Student: How can a helical binder grip a surface where exposed hydrophobic side chains sit among many acidic ones? That is the problem posed by this Knr4/Smi1-like domain-containing protein from an unclassified Paenibacillus.

The target is: MVTWTTDYDEADIENVKMVEERLAIHFPQDYLNYTIKYQGGYPSPSNIMVDGRGSIQFICLLTFLAFDEFDILEKYNSVKKHIPSGLVPFGLGEDEHLFCFDYRSGSKPSVSLCKSDSDSGIEEVHVCNSFSELICKFY

The starting minibinder, our first baseline, is: GRPLRLANLAELRATYLRFLEEAEKVPEEPQREKAQRTAVDAQKVHNKYRAAIEANAPDEDFQFYLRAFGTLVPRFQRVMAQ

The predicted pose of the binder on its target:
Amino acid sequence: MVTWTTDYDEADIENVKMVEERLAIHFPQDYLNYTIKYQGGYPSPSNIMVDGRGSIQFICLLTFLAFDEFDILEKYNSVKKHIPSGLVPFGLGEDEHLFCFDYRSGSKPSVSLCKSDSDSGIEEVHVCNSFSELICKFY
Amino acid sequence: GRPLRLANLAELRATYLRFLEEAEKVPEEPQREKAQRTAVDAQKVHNKYRAAIEANAPDEDFQFYLRAFGTLVPRFQRVMAQ
């Protein structure tokens, strides 16, 4: 059972639409069902076992137009030169990892974990096939 | 153009300063905290608009920030009506 705690207000639906329009994507509904209420929030338990990376802590969901370091658009713009096209960050992980929706295979995104490493380029690994599946992986 | 953008910036500034002042006068939590967060969000959008002017950003950025600021006005009104 995962519980979420957030210090942010619920997301305004119009702000979600503005972010989707700016990024030219549609966020998956299972993610929206959680993130509108819990944007910027953190889960308990928060660890995820990721093949090839071991246990990684999920720190928080990113936010919709809070215009801070956890804002989806601010984060996307800061990393877009360093991640593959088609990946959109939605969560922050420990050690500067980013949980991203991967739209490269279509409109229903899978979840990938990215870390931008200046010496070796971008490290990316597949985590699971949906936000709902990700929630089931917390331990 | 630049004159309209500066006029819009002045209006955004006047609005967020009014929000900050009104929020500070709210006597009880959690209403005061909610009003303050909304006012700070408005300040952040104003600051983004100003930075866009300084960077000579495309028109799309100005329209985006005005739209974002526009969502904060009714939110502030709802908080203050609590």

Tutor: It has to cover the greasy groups while giving nearby charges partners or access to water. The structures and binding effects we discuss are all computed, and would need experiments to confirm them.

Student: In the binder's second helix, K48 rests on target F67 and forms a salt bridge with target E74. Binder E60, in the third helix, grazes target R22. Would you expect K48D+E60K to destabilise the complex?

Tutor: Yes, severely, by prediction, and no reliable pose emerges. Each reversal could put like charges together, though their effects cannot be separated.

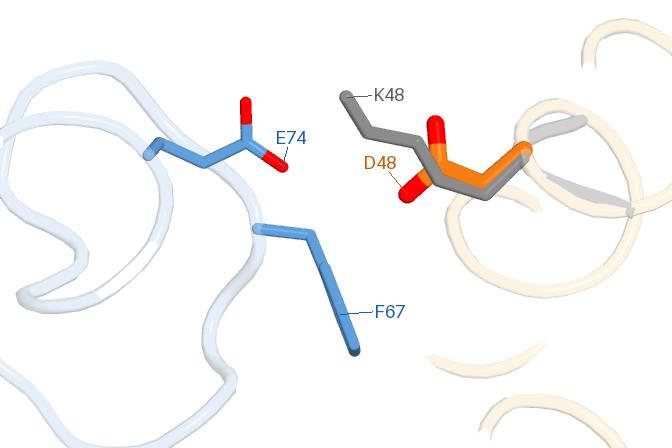
K48D, overlaid on the earlier pose, by target F67 and E74, with the old side chain gray, the new one orange and target residues blue. These views use one predicted model apiece and draw its polar contacts as dashes; the text counts only contacts that most of the models share.

Student: D61, in the binder's third helix, forms a salt bridge with target R22. How does D61A compare with the baseline?

Tutor: It probably underperforms by a wide margin, with no dependable pose. Alanine cannot pair with arginine, which suggests that the bridge matters.

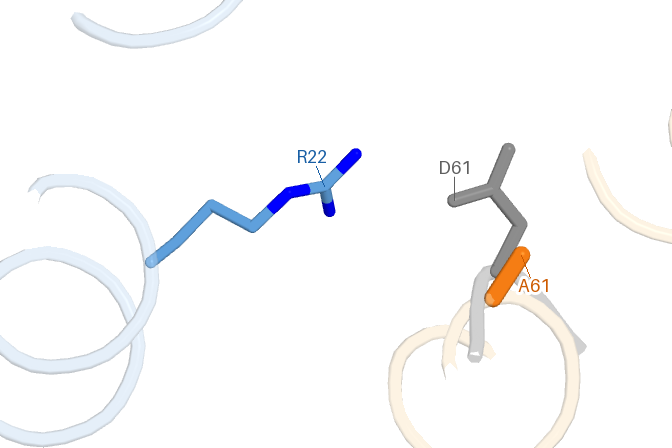
D61A beside target R22.

Student: Binder K48 meets target F67 and E74, while third-helix R75 only brushes target D9. Does K48M+R75Q sacrifice binding strength?

Tutor: Yes, predicted strength falls. M48 still lies against F67 and Q75 still brushes D9, but the E74 bridge goes, as does binder Y65's contact with F67. Lysine's charge may be what is missed, although R75Q could contribute.

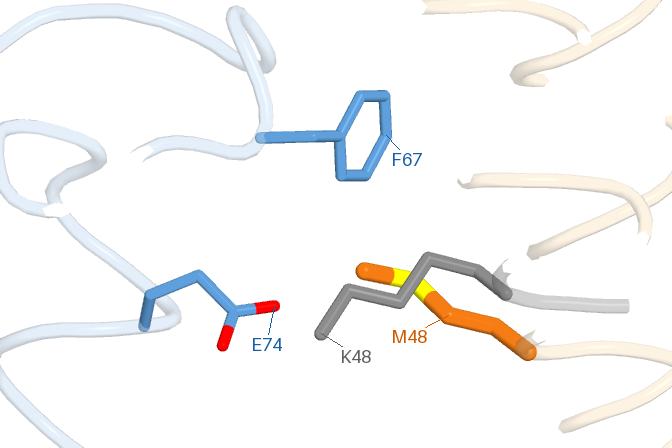
K48M with target F67 and E74.

Student: Second-helix K44 touches target F67 and hydrogen-bonds to the backbone of target A66. Can you tell me whether K44Y damages the interface?

Tutor: Yes, binding likely suffers. Y44 contacts F67 and E74 and hydrogen-bonds to E74, but gives up the A66 bond. Binder K34 replaces R37 in pairing with target D9, and binder D41 reaches F67. Meanwhile binder K48 loses E74 and binder F64 loses target L65. The ring may disturb more than it adds.

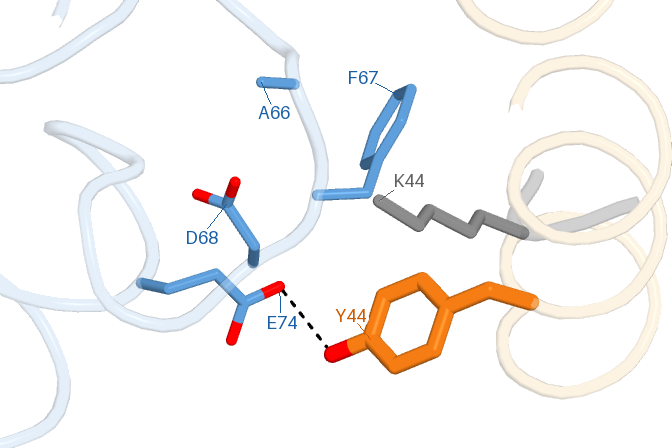
K44Y among target A66, F67, D68 and E74.

Student: Third-helix F64 nestles among target M18, R22, L65 and L73. Is F64Y likely to be harmful?

Tutor: Yes, likely very harmful, and its placement becomes uncertain. This largely hydrophobic pocket may have no room or suitable partner for a hydroxyl.

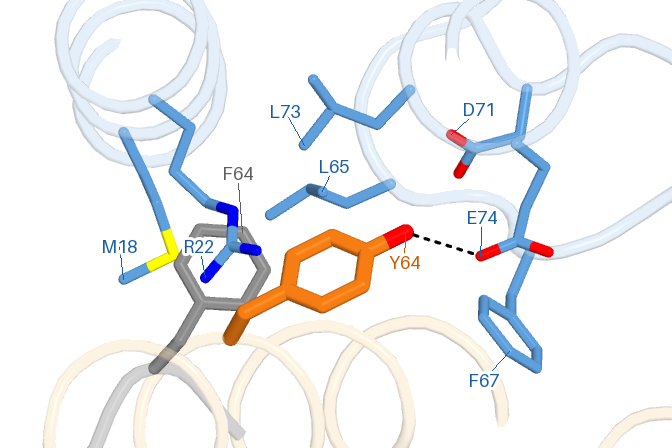
F64Y with target M18, R22, L65 and L73.

Student: Give me a call on F64I, replacing the ring in that same pocket: keep, cut, or indifferent?

Tutor: Cut; predicted binding worsens sharply, without a convincing pose. Isoleucine is hydrophobic, but its shorter, branched shape probably cannot fill the same space.

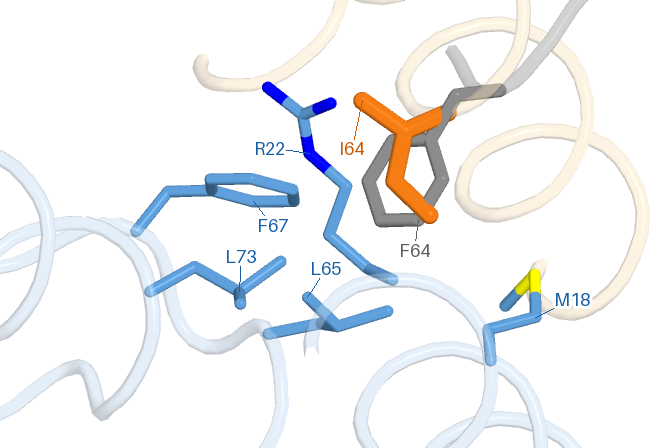
F64I with target M18, R22, L65 and L73.

Student: Third-helix R67 bridges to target E14 and E21 and leans on target M18. Would you expect R67Y to destabilise the complex?

Tutor: Yes, it is likely destabilised, and the pose is unresolved. Tyrosine could cover methionine, but offers the glutamates no positive charge.

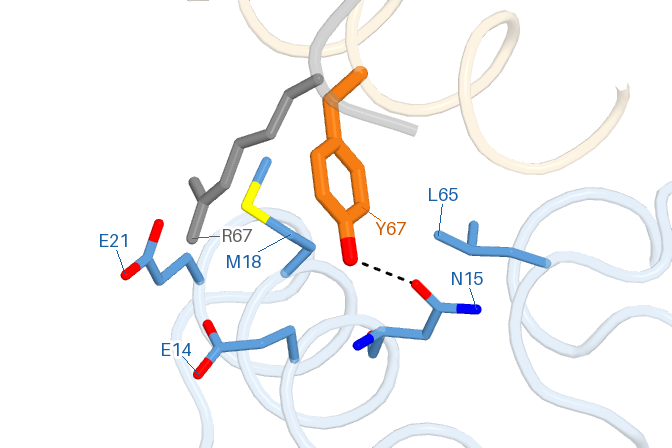
R67Y near target E14, M18 and E21.

Student: Return to binder D61, the partner of target R22. Evaluate D61Y against the baseline.

Tutor: It probably underperforms, though less drastically than alanine, and again lacks a trustworthy pose. Both remove the negative charge, a plausible shared cause. The contacts don't explain their difference.

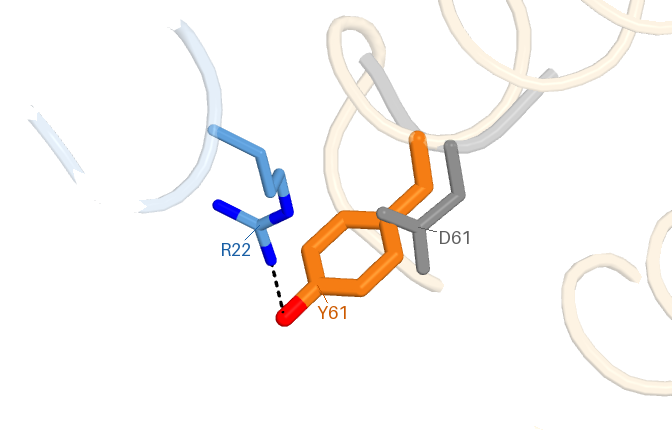
D61Y beside target R22.

Student: Does F64M, at the ring bordered by target M18, R22, L65 and L73, sacrifice strength?

Tutor: Yes, a great deal in the prediction, which settles on no clear pose. Flexible methionine apparently cannot stand in for a flat, rigid ring.

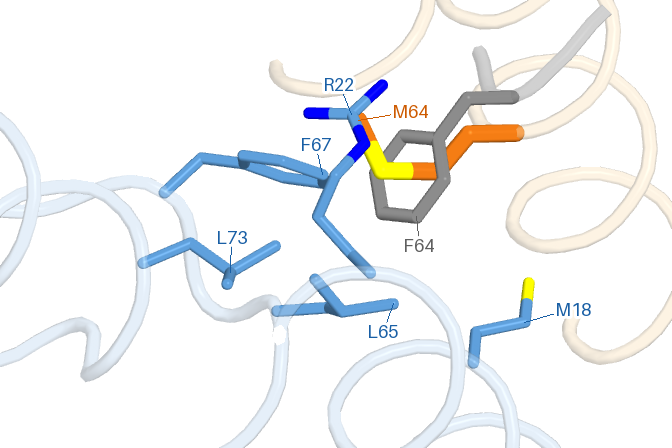
F64M with target M18, R22, L65 and L73.

Student: Along the helix from that pocket, binder T71 touches target E14 and hydrogen-bonds to target N15. Can you tell whether F64D+T71R damages the interface?

Tutor: Yes, binding likely suffers badly, and no credible pose appears. Putting aspartate in a greasy pocket could be enough, so we learn little about arginine at 71.

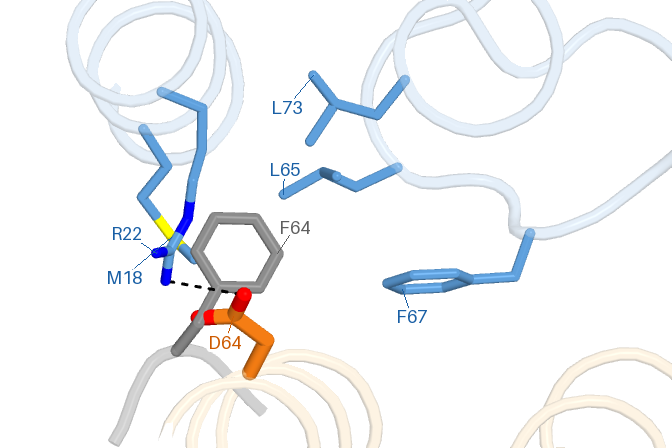
F64D with target M18, R22, L65 and L73.

Student: Is R67P, replacing the binder's contact with target E14, M18 and E21, likely to be harmful?

Tutor: Yes, likely severely so, with the pose left in doubt. Besides removing the charge, proline lacks a backbone NH and may distort the third helix.

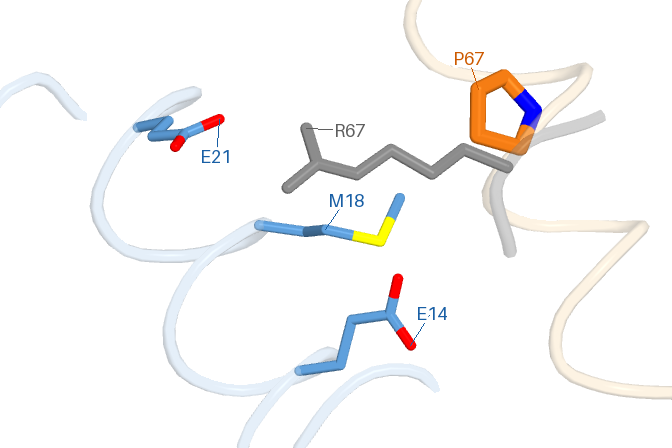
R67P near target E14, M18 and E21.

Student: And your call on R67T, at the same arginine between the target's glutamates?

Tutor: Cut; computed binding worsens. T67 still touches M18, but the salt bridges vanish, suggesting that covering methionine is only part of arginine's job.

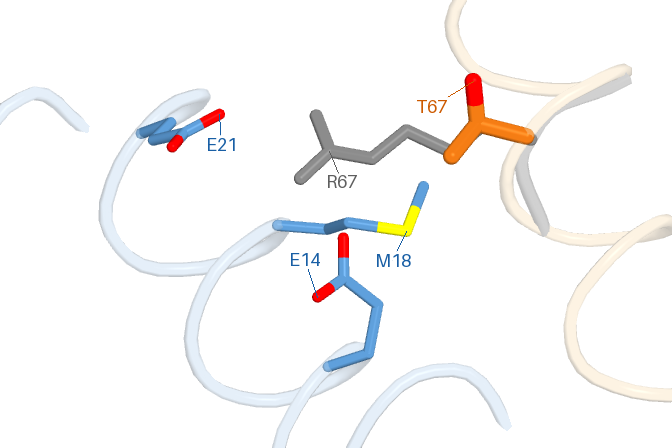
R67T near target E14, M18 and E21.

Student: Binder D61 pairs with target R22, and binder R67 with target E14 and E21. Would you expect D61E+R67H to destabilise the complex?

Tutor: Yes, greatly, according to the prediction, and no firm pose results. Glutamate keeps the charge but changes its reach, while histidine is shorter than arginine and mostly neutral. Either could be responsible.

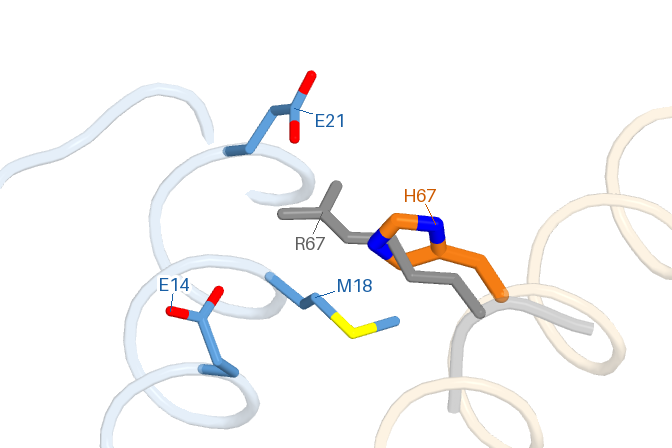
R67H near target E14, M18 and E21.

Student: Second-helix D41 skims target A66, and binder T71 meets target E14 and N15. Evaluate D41N+T71V against the baseline.

Tutor: It probably outperforms it by a wide margin, and becomes the new baseline. N41 still skims A66. V71 gives up the N15 hydrogen bond and sits against target D12 and E14, while binder R75 and R78 gain salt bridges to D12. Removing an acid may ease repulsion from this acidic target, and valine may let the helix settle nearer D12. Neither substitution can be credited alone.

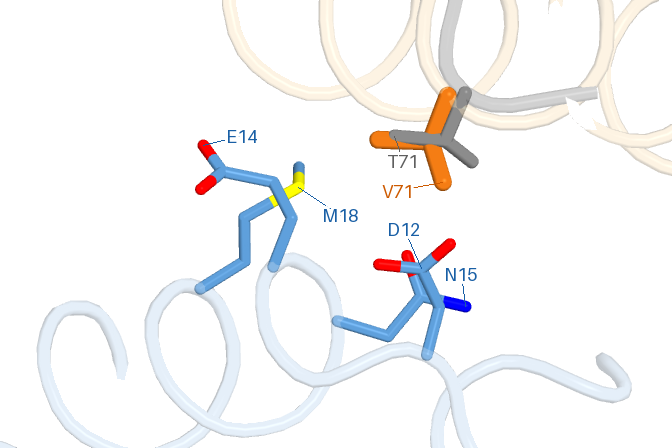
T71V among target D12, E14, N15 and M18.

Student: Binder F64 occupies the pocket of target M18, R22, L65 and L73. On this baseline, does F64E sacrifice strength?

Tutor: Yes, the predicted loss is large, and the binder has no reliable placement. Even with R22 nearby, burying a carboxylate is probably costly.

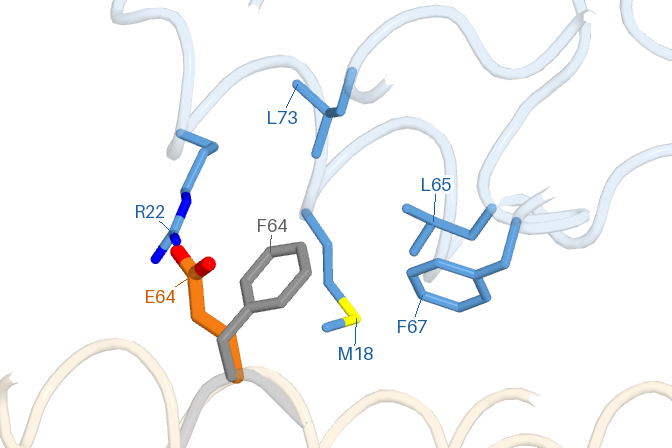
F64E, overlaid on the earlier pose, with target M18, R22, L65 and L73.

Student: Second-helix V45 presses against target F67. Can you tell me whether V45A damages the interface?

Tutor: No, it likely benefits binding, so this variant becomes the baseline. A45 keeps the F67 contact, and binder N41 gains a hydrogen bond to the backbone of target L65. The smaller side chain may allow a closer approach, and alanine also favors helices.

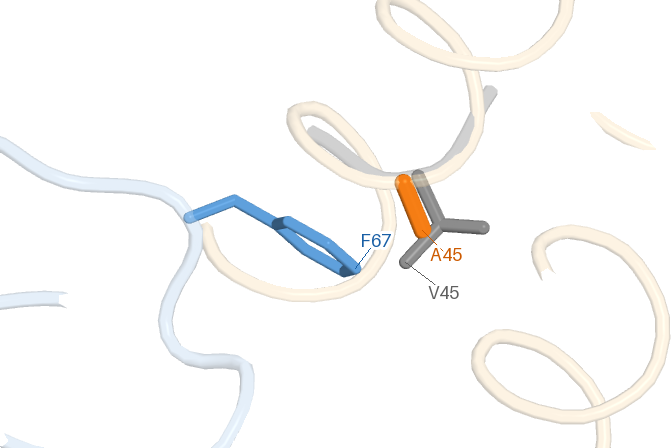
V45A against target F67.

Student: Binder K44 now just rests on target F67, and binder E60 grazes target R22. Is K44E+E60T likely to be harmful?

Tutor: Yes, likely harmful. E44 makes only glancing contact with target A66 and F67, while T60 still grazes R22. Poorer cover for F67 and a new acid near target D68 could explain it, though E60T may share the blame.

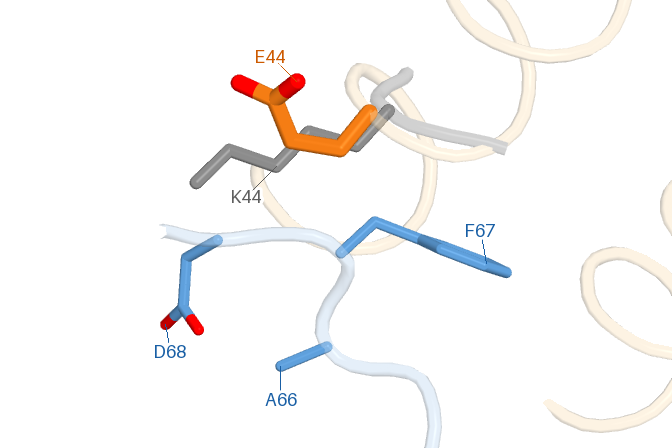
K44E near target A66, F67 and D68.

Student: Third-helix A68 also touches target F67. Keep, cut, or indifferent on A68K?

Tutor: Cut; modelled binding worsens greatly, with no secure pose. A long, charged side chain probably cannot fit where a methyl group meets the ring.

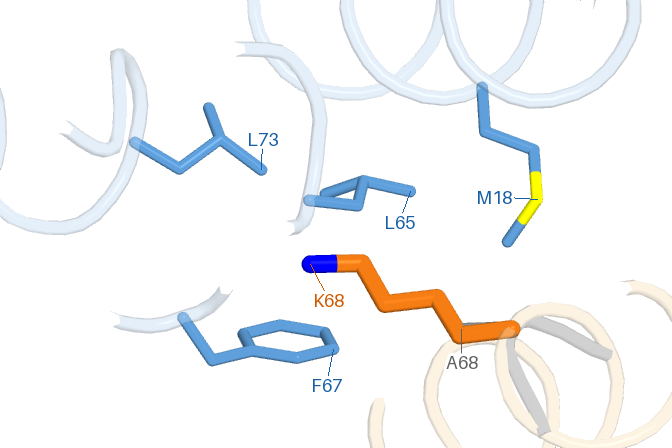
A68K, overlaid on the earlier pose, with target M18, L65, F67 and L73.

Student: Second-helix R37 forms a salt bridge with target D9, and binder A45 contacts target F67. Would you expect R37V+A45S to destabilise the complex?

Tutor: Yes, it is likely much less stable. V37 hardly reaches D9, and although S45 still meets F67, binder N41 loses its bond to target L65. The missing bridge and a hydroxyl beside the ring are both plausible causes.

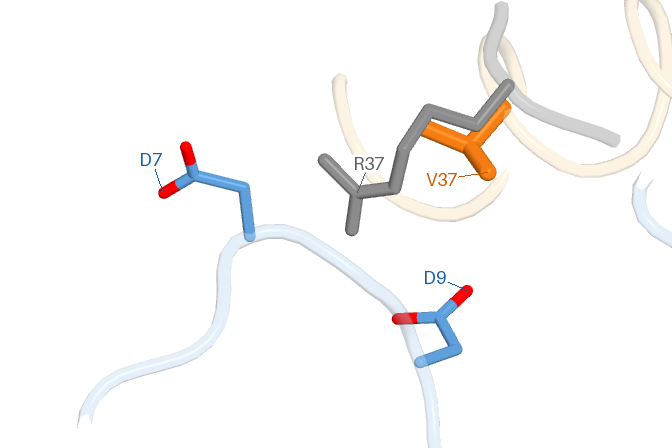
R37V near target D7 and D9.

Student: Which design comes out best, then?

Tutor: The one carrying D41N+V45A+T71V, which is predicted to bind far better than the start, with a confidently modelled interface.

Its sequence is: GRPLRLANLAELRATYLRFLEEAEKVPEEPQREKAQRTAVNAQKAHNKYRAAIEANAPDEDFQFYLRAFGVLVPRFQRVMAQ

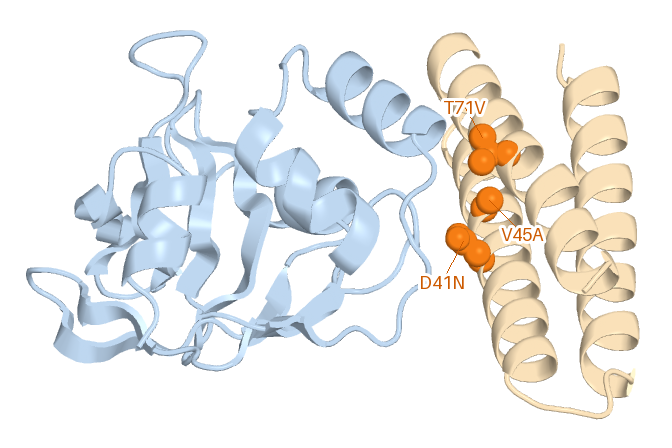
The final complex, with the target pale blue, the binder pale orange and side chains that differ from the start as orange spheres.

Student: What does this target want from a binder?

Tutor: The predictions favor phenylalanine at binder position 64, filling the pocket of target M18, R22, L65 and L73. Every replacement tried there fares far worse, even hydrophobic ones. Around target F67, they favor small alanines at binder positions 45 and 68, alongside K44, K48 and Y65.

Around that core, they favor complementary charges: binder D61 for target R22, R67 for target E14 and E21, and K48 for target E74. The best design also pairs binder R37 with target D9, and binder R75 and R78 with target D12. Asparagine at 41 and valine at 71 are favored together. The predictions argue against burying charge at 64 or 68, proline at 67, tyrosine at 44, and giving up the salt bridges that flank the hydrophobic core.